Researcher: The target is NrdI, the class Ib ribonucleoside-diphosphate reductase assembly flavoprotein from Bacillaceae.

Target sequence: MLIVAYASLTGNVRRFIASLDGFESIEISSDTVIKSPFVLITYTTGKGQTPREVVHFLERGDNSKNLKGVIGSGNRNWGRNFCKGAKSVSSFYNVPLIHEFEMSGSLDDISIVTDKLKELKGRCKIDKMDTTE

Starting nanobody, numbered sequentially along the chain: EVQLLESGGGEVQPGGSLRLSCAASGFTFSGSKLSWYRQAPGKQREWVSVIFRNGGTNYAESVKGRFTISRDNAKNTLYLQMSSLRAEDTAVYYCARIVLLSDDKELASWGQGTLVTVKP

The predicted pose of the binder on its target:
């Protein structure tokens, strides 16, 4: 099972999550533990950084070992800082930056992310079968 | 307290091989991003290779195909297998544990280094 973990400050990511269908979602805190494969959806702080709760969650125990990809919500008015929080996660943890969307996302963003998450969910099943052999 | 102890350095002829080890303690080894860096005489410290928590690896272009990073989580030990060594590989090699800070900076904890000398 692929979990959608997320952080939301102003509700943009939370609204995006509400439009995703067919995925279990968890709003993270610094104490969250996820033992299943997951994708992270995160915003970028006003200073162009990864949110503190995201860093603490990913650095906690073995959480980041289950991270399969990251999706960013941002504001294109930030220029080079657009979705920089998600870009930093992707680079530091060596996981795909699956998608970037503006604010709470468009219908196209929902469609693209849904398709990519379904594809990734299929890969997680294959990887699990390989590791149980 | 984070502790990193490199070993395995020494003198080697061009084209030779060495395996560096880094014994680690004071942190969750299996959950850590780990790197090798090197510093040649008179030069700045440069990145060599990284191994991620998920097992992925990456290499500086100058060592790709010649060096292999690996980890043994049961022994809390990071390795660098070096082959086809060249004079320009002469440096002090450092193992590092890398953590992400909330300001998107990376914090490294360093070992003391081990000297690799490739004779001209």
């Amino acid at each position: 099972m692929l979990i959608v973990a997320y952080a939301s400050l102003t509700g943009n990511v939370r609204r995006f999550i509400a439009s995703l269908d067919g995925f279990e979602s968890i709003e993270i805190s610094s104490d969250t533990v996820i033992k299943s494969p997951f994708v992270l959806i995160t915003y970028t702080t006003g200073k162009g950084q990864t949110p503190r709760e995201v860093v603490h969650f990913l650095e906690r125990g073995d959480n980041s070992k289950n991270l399969k990809g990251v999706i960013g919500s941002g504001n294109r008015n930030w220029g080079r800082n657009f979705c920089k929080g998600a870009k930093s996660v992707s680079s530091f943890y060596n996981v795909p930056l699956i998608h970037e969307f503006e604010m709470s996302g468009s219908l196209d963003d929902i469609s693209i992310v849904t398709d990519k998450l379904k594809e990734l969910k299929g890969r997680c099943k294959i990887d699990k079968m390989d590791t149980t052999e | 307290e984070v502790q990193l102890l490199e070993s395995g350095g020494g003198e080697v002829q061009p084209g030779g091989s060495l395996r560096l080890s880094c014994a680690a303690s004071g942190f969750t080894f299996s959950g850590s991003k780990l790197s090798w860096y090197r510093q040649a005489p008179g030069k700045q410290r440069e990145w060599v290779s990284v191994i991620f928590r998920n097992g992925g690896t990456n290499y500086a272009e100058s060592v790709k195909g010649r060096f292999t990073i690996s980890r043994d989580n049961a022994k809390n030990t990071l390795y660098l297998q070096m082959s086809s060594l060249r004079a320009e590989d002469t440096a002090v090699y450092y193992c590092a544990r890398i953590v992400l800070l909330s300001d998107d900076k990376e914090l490294a904890s360093w070992g003391q280094g081990t000297l690799v000398t490739v004779k001209p």

Modeller: All structures and effects of edits here are computed predictions, not measurements.

Researcher: Were the binder to carry V99S, in CDR3, how would it fare?

Modeller: Likely worse than the start, which remains the working design. V99 only grazes target E59 and F92, yet with serine the binder has no reliable placement. Such faint contacts don't explain the loss; valine may help shape the loop.

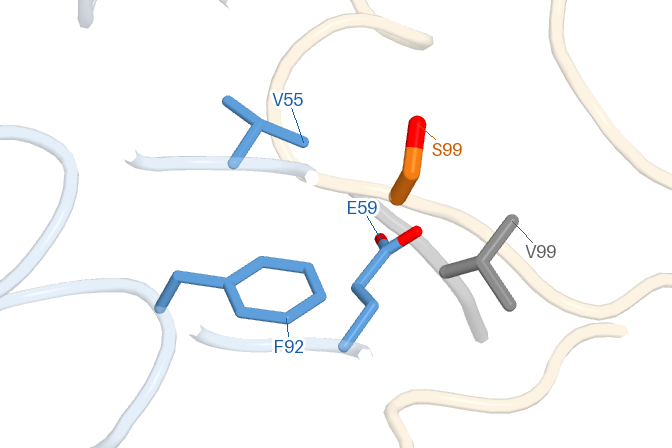
V99S near target V55, E59 and F92, with the old side chain gray, the new one orange and target residues blue. Each close-up shows one of several predicted models, with close polar atoms joined by dashes; only those that persist from model to model count as bonds in the text.

Researcher: Does the binder bind better with R53V+L101M?

Modeller: Yes, far better in the prediction, and this becomes the working design. In CDR2, R53 makes a salt bridge to target E59, hydrogen bonds to S64 and rests on Y93. V53 instead packs against S64, K65 and Y93. Binder D103 loses a backbone hydrogen bond to target Q49, but CDR1 joins in: T28 meets target G61, while S30 and G31 hydrogen bond to target D62 and S64. The shorter valine may let CDR1 approach. Position 101 skims target V55 either way, though this round alone cannot separate the edits.

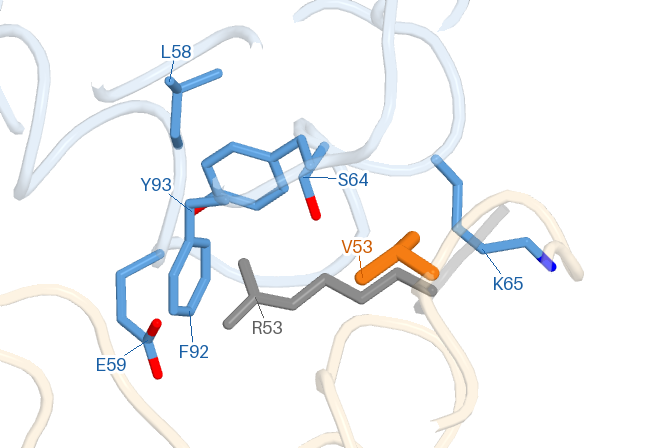
R53V among target E59, S64, K65 and Y93.

Researcher: Could F52L+N54Y strengthen binding?

Modeller: No, it likely weakens binding greatly, and neither edit is kept. In CDR2, F52 lies against target F92 and N94, while N54 hydrogen bonds to N94's backbone and side chain. The variant has no dependable pose. Losing either the aromatic ring or the compact amide could be responsible.

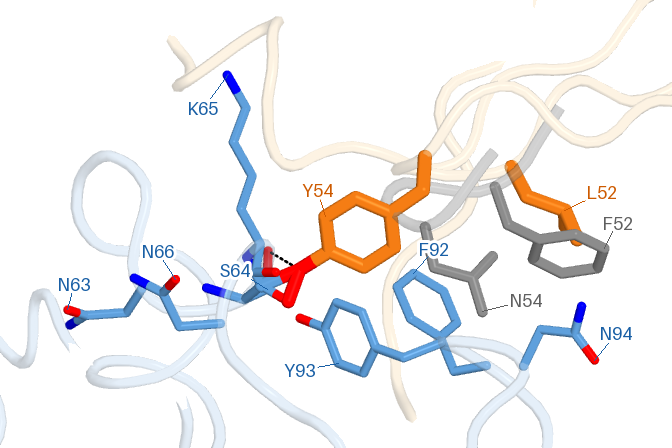
F52L+N54Y beside target F92, Y93 and N94.

Researcher: Is S102Q likely to harm binding?

Modeller: No, it is likely neutral, and S102 stays. This CDR3 serine brushes target Q49, T50, R52 and V55. Glutamine reaches further, hydrogen bonding to the T50 backbone and leaning on R52, but the cost of ordering a flexible side chain may offset that.

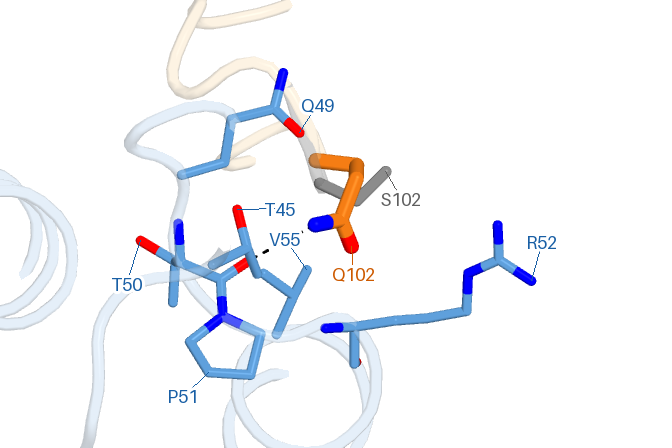
S102Q near target Q49, T50, R52 and V55.

Researcher: Should I expect D104N to leave binding intact, or change it?

Modeller: Expect a change for the better, so N104 enters the working design. It keeps aspartate's hydrogen bonds to target T50 and S88, adds one to the G48 backbone and packs against S88. Nearby in CDR3, L100 reaches target V89, and S102 pairs its backbone with target T50's. Unlike a carboxylate, an amide can donate hydrogen bonds, which may suit this target loop's backbone carbonyls.

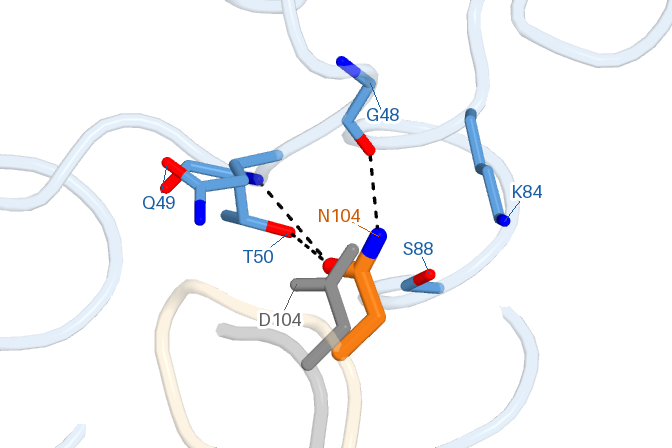
D104N beside target G48, T50 and S88.

Researcher: Following N54V+N104W, how does the binder compare with the working design?

Modeller: It is predicted to bind far worse, with no trustworthy pose, so both asparagines stay. Valine cannot reproduce N54's side-chain hydrogen bonds to target N94, and tryptophan may be too bulky beside target G48, T50 and S88. Either could account for the drop.

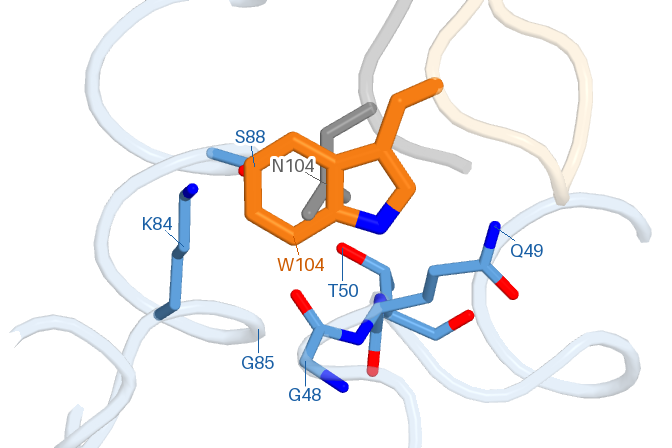
N104W near target G48, T50, K84 and S88.

Researcher: How would the binder fare with M101L?

Modeller: Likely on par with the working design, which keeps M101. Both hydrophobic side chains make only glancing contact with target V55. Since restoring leucine costs nothing apparent, R53V probably supplies the large gain of R53V+L101M.

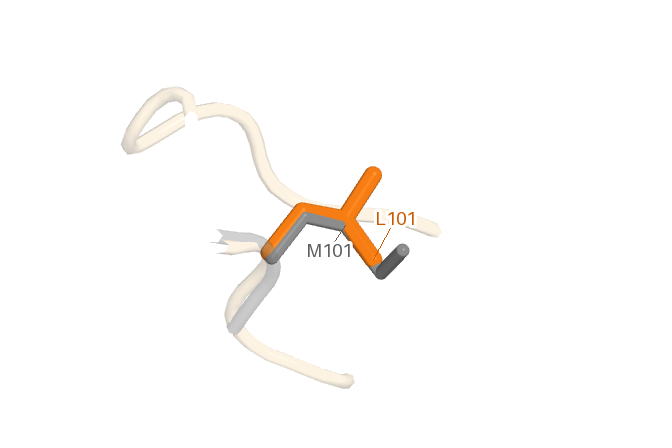
M101L, with no target residue close enough to be drawn.

Researcher: Does it bind better with V99Y+N104G?

Modeller: Yes, predicted binding improves, and both edits are carried forward. V99 by now packs against target E59, whereas Y99 only grazes E59 and F92. Glycine gives up N104's hydrogen bonds, but binder S102 gains packing on target Q49 and another hydrogen bond to the T50 backbone. Glycine's flexibility may let CDR3 settle differently, though the contacts don't clearly explain the gain or assign it to either edit.

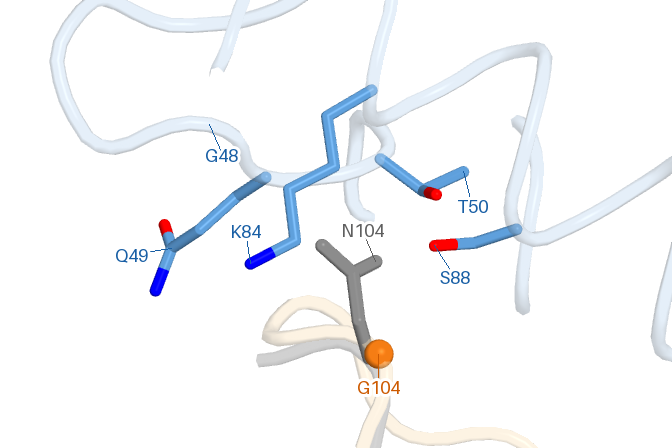
N104G beside target G48, Q49, T50 and S88.

Researcher: Could T28Y+L100Y boost binding?

Modeller: No, it likely reduces binding sharply, so both are set aside. Y28 keeps threonine's contact with target G61 and hydrogen bonds to D62. Y100 keeps leucine's contacts with target S88, V89 and F92, reaches V55, and hydrogen bonds to T50 and the V89 backbone. Although other bonds also form, binder S30, G31 and V53 lose their respective contacts with target D62, S64 and Y93. Added bulk may shift CDR1 and CDR2, or burying a hydroxyl may be costly.

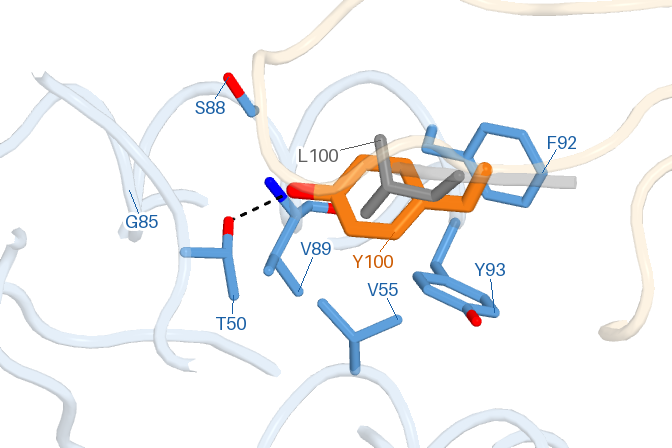
L100Y among target T50, V55, S88, V89 and F92.

Researcher: Is L100F likely to be harmful?

Modeller: No, it is likely neutral, and L100 remains. Phenylalanine covers target S88, V89 and F92 as leucine does, and extends to T50, V55, E59 and Y93 without predicted benefit. A ring evidently fits, so the previous round's loss more plausibly comes from Y100's hydroxyl, T28Y or both.

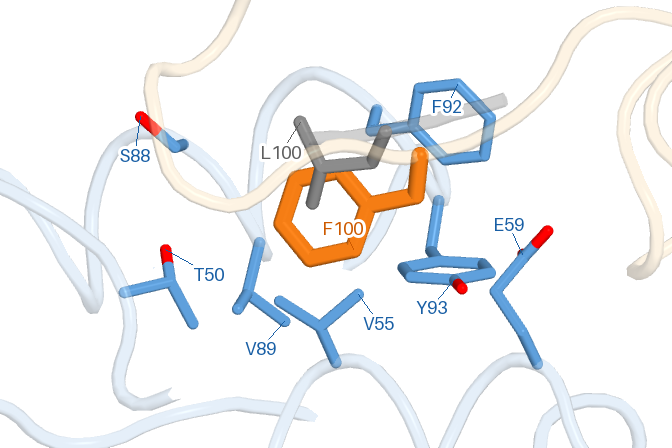
L100F among target V55, S88, V89, F92 and Y93.

Researcher: Should I expect Y99V+M101S to change binding?

Modeller: Yes, likely for the worse, so the working design stands. Binder position 99 still brushes target E59 and F92, and 101 still brushes target V55, so the contacts offer no explanation. The larger side chains might support CDR3 itself.

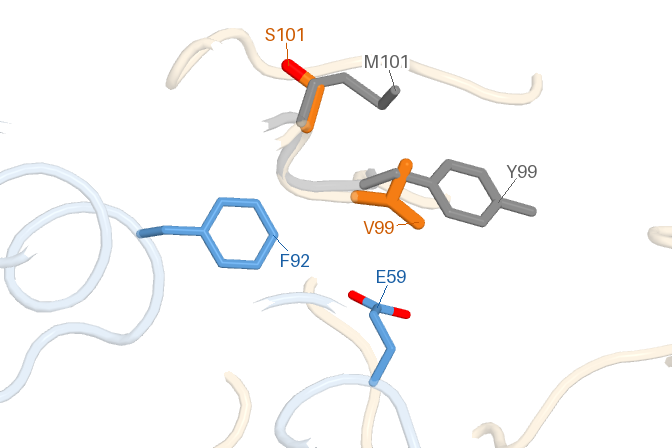
Y99V+M101S near target E59 and F92.

Researcher: Following M101W, how does binding compare?

Modeller: It is modelled as worse, and methionine stays. Tryptophan loses even the light touch on target V55. Binder L100 also leaves target S88, and S102 loses a hydrogen bond to the target's T50 backbone, suggesting that the bulky ring disturbs its neighbours.

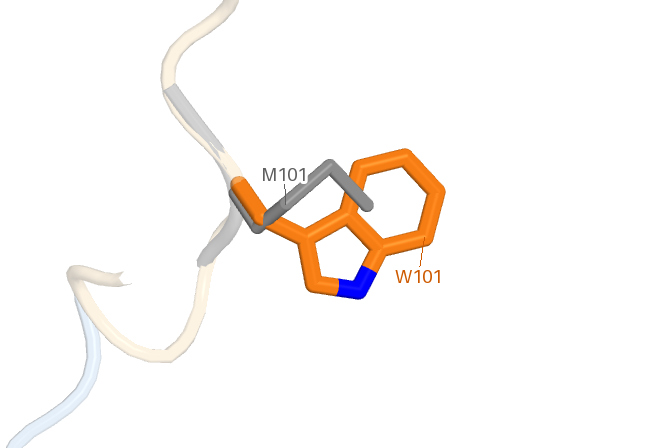
M101W, with no target residue near enough to show.

Researcher: Were the binder to carry F52I, how would it fare?

Modeller: Likely far worse, so F52 stays. Isoleucine retains contact with target N94 but loses F92. Binder V53 also comes away from target S64 and Y93, and L100 from target S88. Hydrophobicity alone seems insufficient here: the ring's reach and flat shape probably help seat the wider interface.

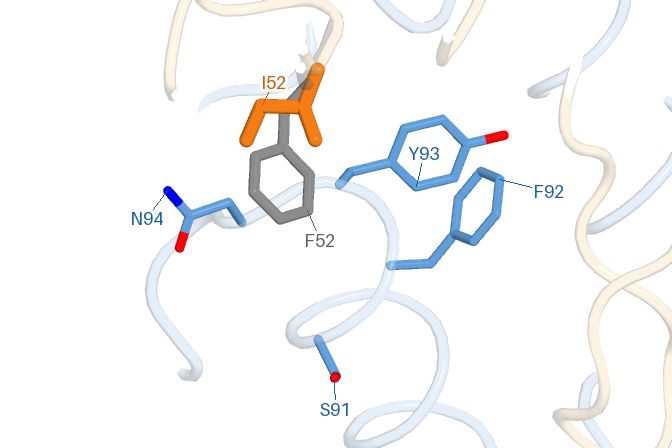
F52I beside target F92, Y93 and N94.

Researcher: Does it bind better with L100F+D103S?

Modeller: No, the prediction is about the same, and neither is adopted. F100 again spreads beyond leucine's patch, while binder G31 trades target S64 for D62, and V53 loses target Y93. Position 103 hardly meets target Q49 with either side chain, so its charge appears dispensable.

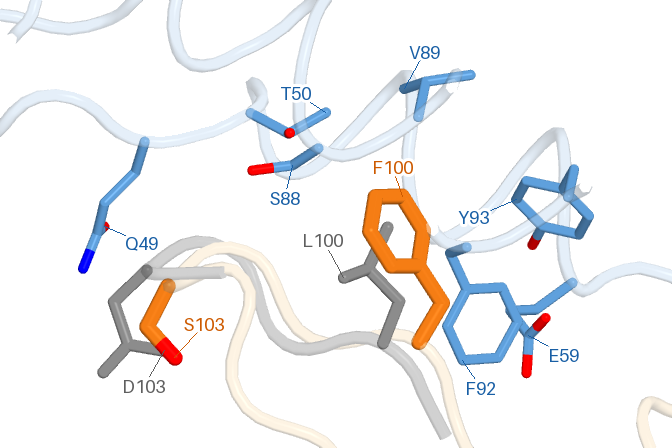
L100F+D103S near target Q49, S88, V89 and F92.

Researcher: Could N54H+E106L tighten binding?

Modeller: No, it likely weakens it greatly, leaving no convincing placement, and both are dropped. Histidine may not match N54's hydrogen-bond geometry at target N94. In CDR3, E106 rests on target F92, and leucine changes both its shape and its charge. Every round that replaces N54 fares far worse, but always with a second edit present.

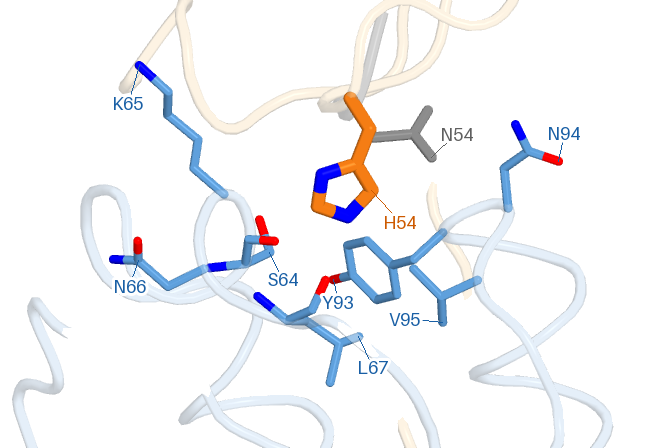
N54H, laid onto the working design's pose, near target K65, Y93 and N94.

Researcher: Is G56I+L100I likely to hurt binding?

Modeller: Yes, it likely does, so the working design is unchanged. In CDR2, I56 packs against target N94, which glycine scarcely reaches. I100 keeps target S88 and F92 but loses V89. Branching nearer the backbone may fit that patch less well, or CDR2 may need glycine's flexibility.

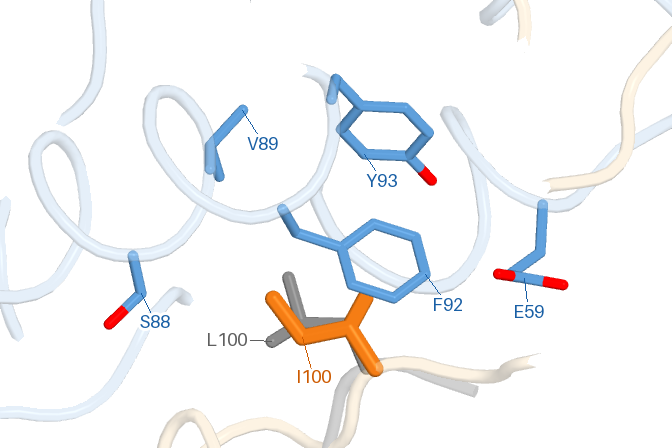
L100I beside target S88, V89 and F92.

Researcher: Should I expect G104K to leave binding intact?

Modeller: No, expect it to worsen, so G104 remains. Glycine just skims target S88, whereas lysine lies against target K84, bringing positive charges together. Binder L100 shifts from target S88 and V89 toward V55 and E59, and S102 loses its packing on target Q49. Repulsion and added bulk are both plausible causes.

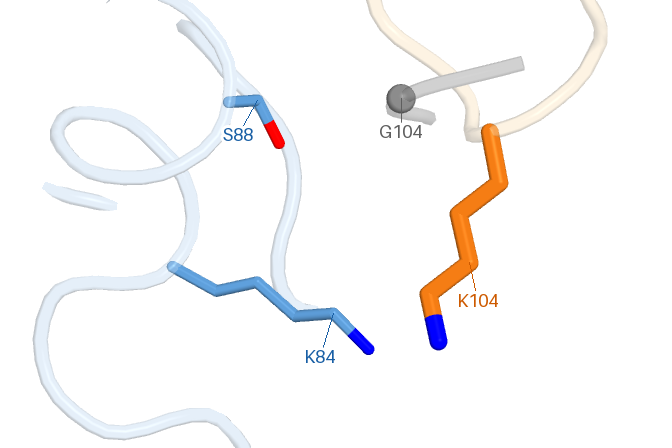
G104K beside target K84 and S88.

Researcher: Following V53E+Y99L, how does the binder compare?

Modeller: It is predicted to bind worse, and neither edit is kept. E53 touches target S64, K65 and Y93 as valine does, with no salt bridge to K65. L99 sits more firmly on target E59 than tyrosine does, while binder L100 loses target S88. Partly burying a charge may be costly, but the loss of tyrosine could also matter.

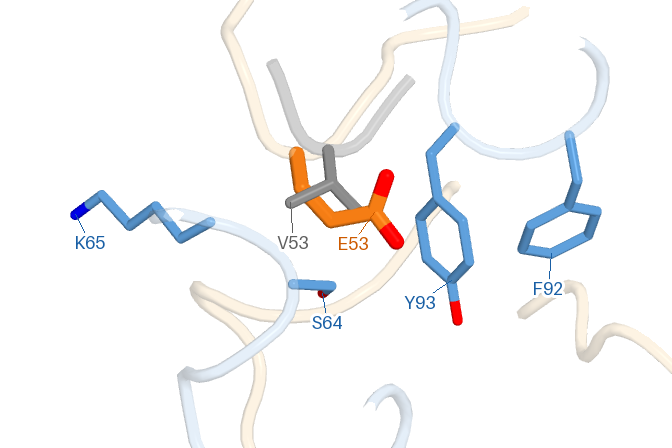
V53E among target S64, K65, F92 and Y93.

Researcher: Which design ranks best overall, and what does this target want from a binder?

Modeller: The best carries R53V+V99Y+L101M+D104G and is predicted to bind far better than the start, with a confidently modelled interface.

Its sequence: EVQLLESGGGEVQPGGSLRLSCAASGFTFSGSKLSWYRQAPGKQREWVSVIFVNGGTNYAESVKGRFTISRDNAKNTLYLQMSSLRAEDTAVYYCARIYLMSDGKELASWGQGTLVTVKP

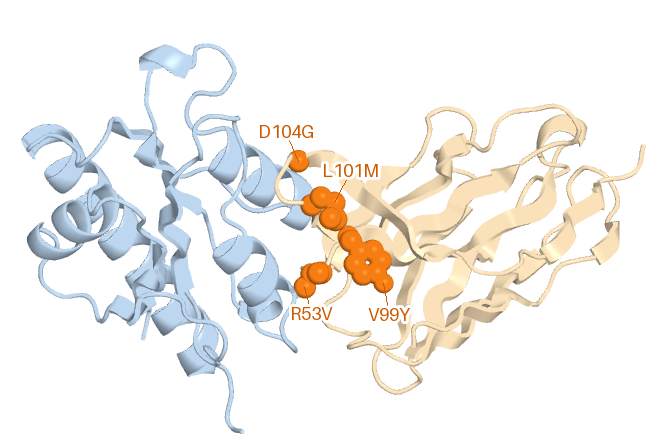
The whole final complex, with the target pale blue, the binder pale orange and side chains that differ from the start as orange spheres.

Modeller: The predictions favor surrounding target F92 with binder K33, F52, I98, L100 and E106. Position 52 does best with its aromatic ring, and 100 with leucine or phenylalanine against target S88, V89 and F92. They also favor a compact hydrophobic valine at 53 and, less certainly, asparagine at 54 to hydrogen bond with target N94.

Around that core, binder S30 and G31 hydrogen bond to target D62 and S64, binder R97 forms a salt bridge with target E59, and binder S102 holds the target's T50 backbone. At 104, the predictions prefer a modest, uncharged residue: asparagine, or glycine together with Y99.

They argue against isoleucine at 52, tryptophan at 101 and lysine facing target K84, while paired edits cast doubt on tyrosine at 100 and glutamate at 53. Extra contacts alone do not ensure better predicted binding, so the safer side chains appear to be those that leave all three loops seated.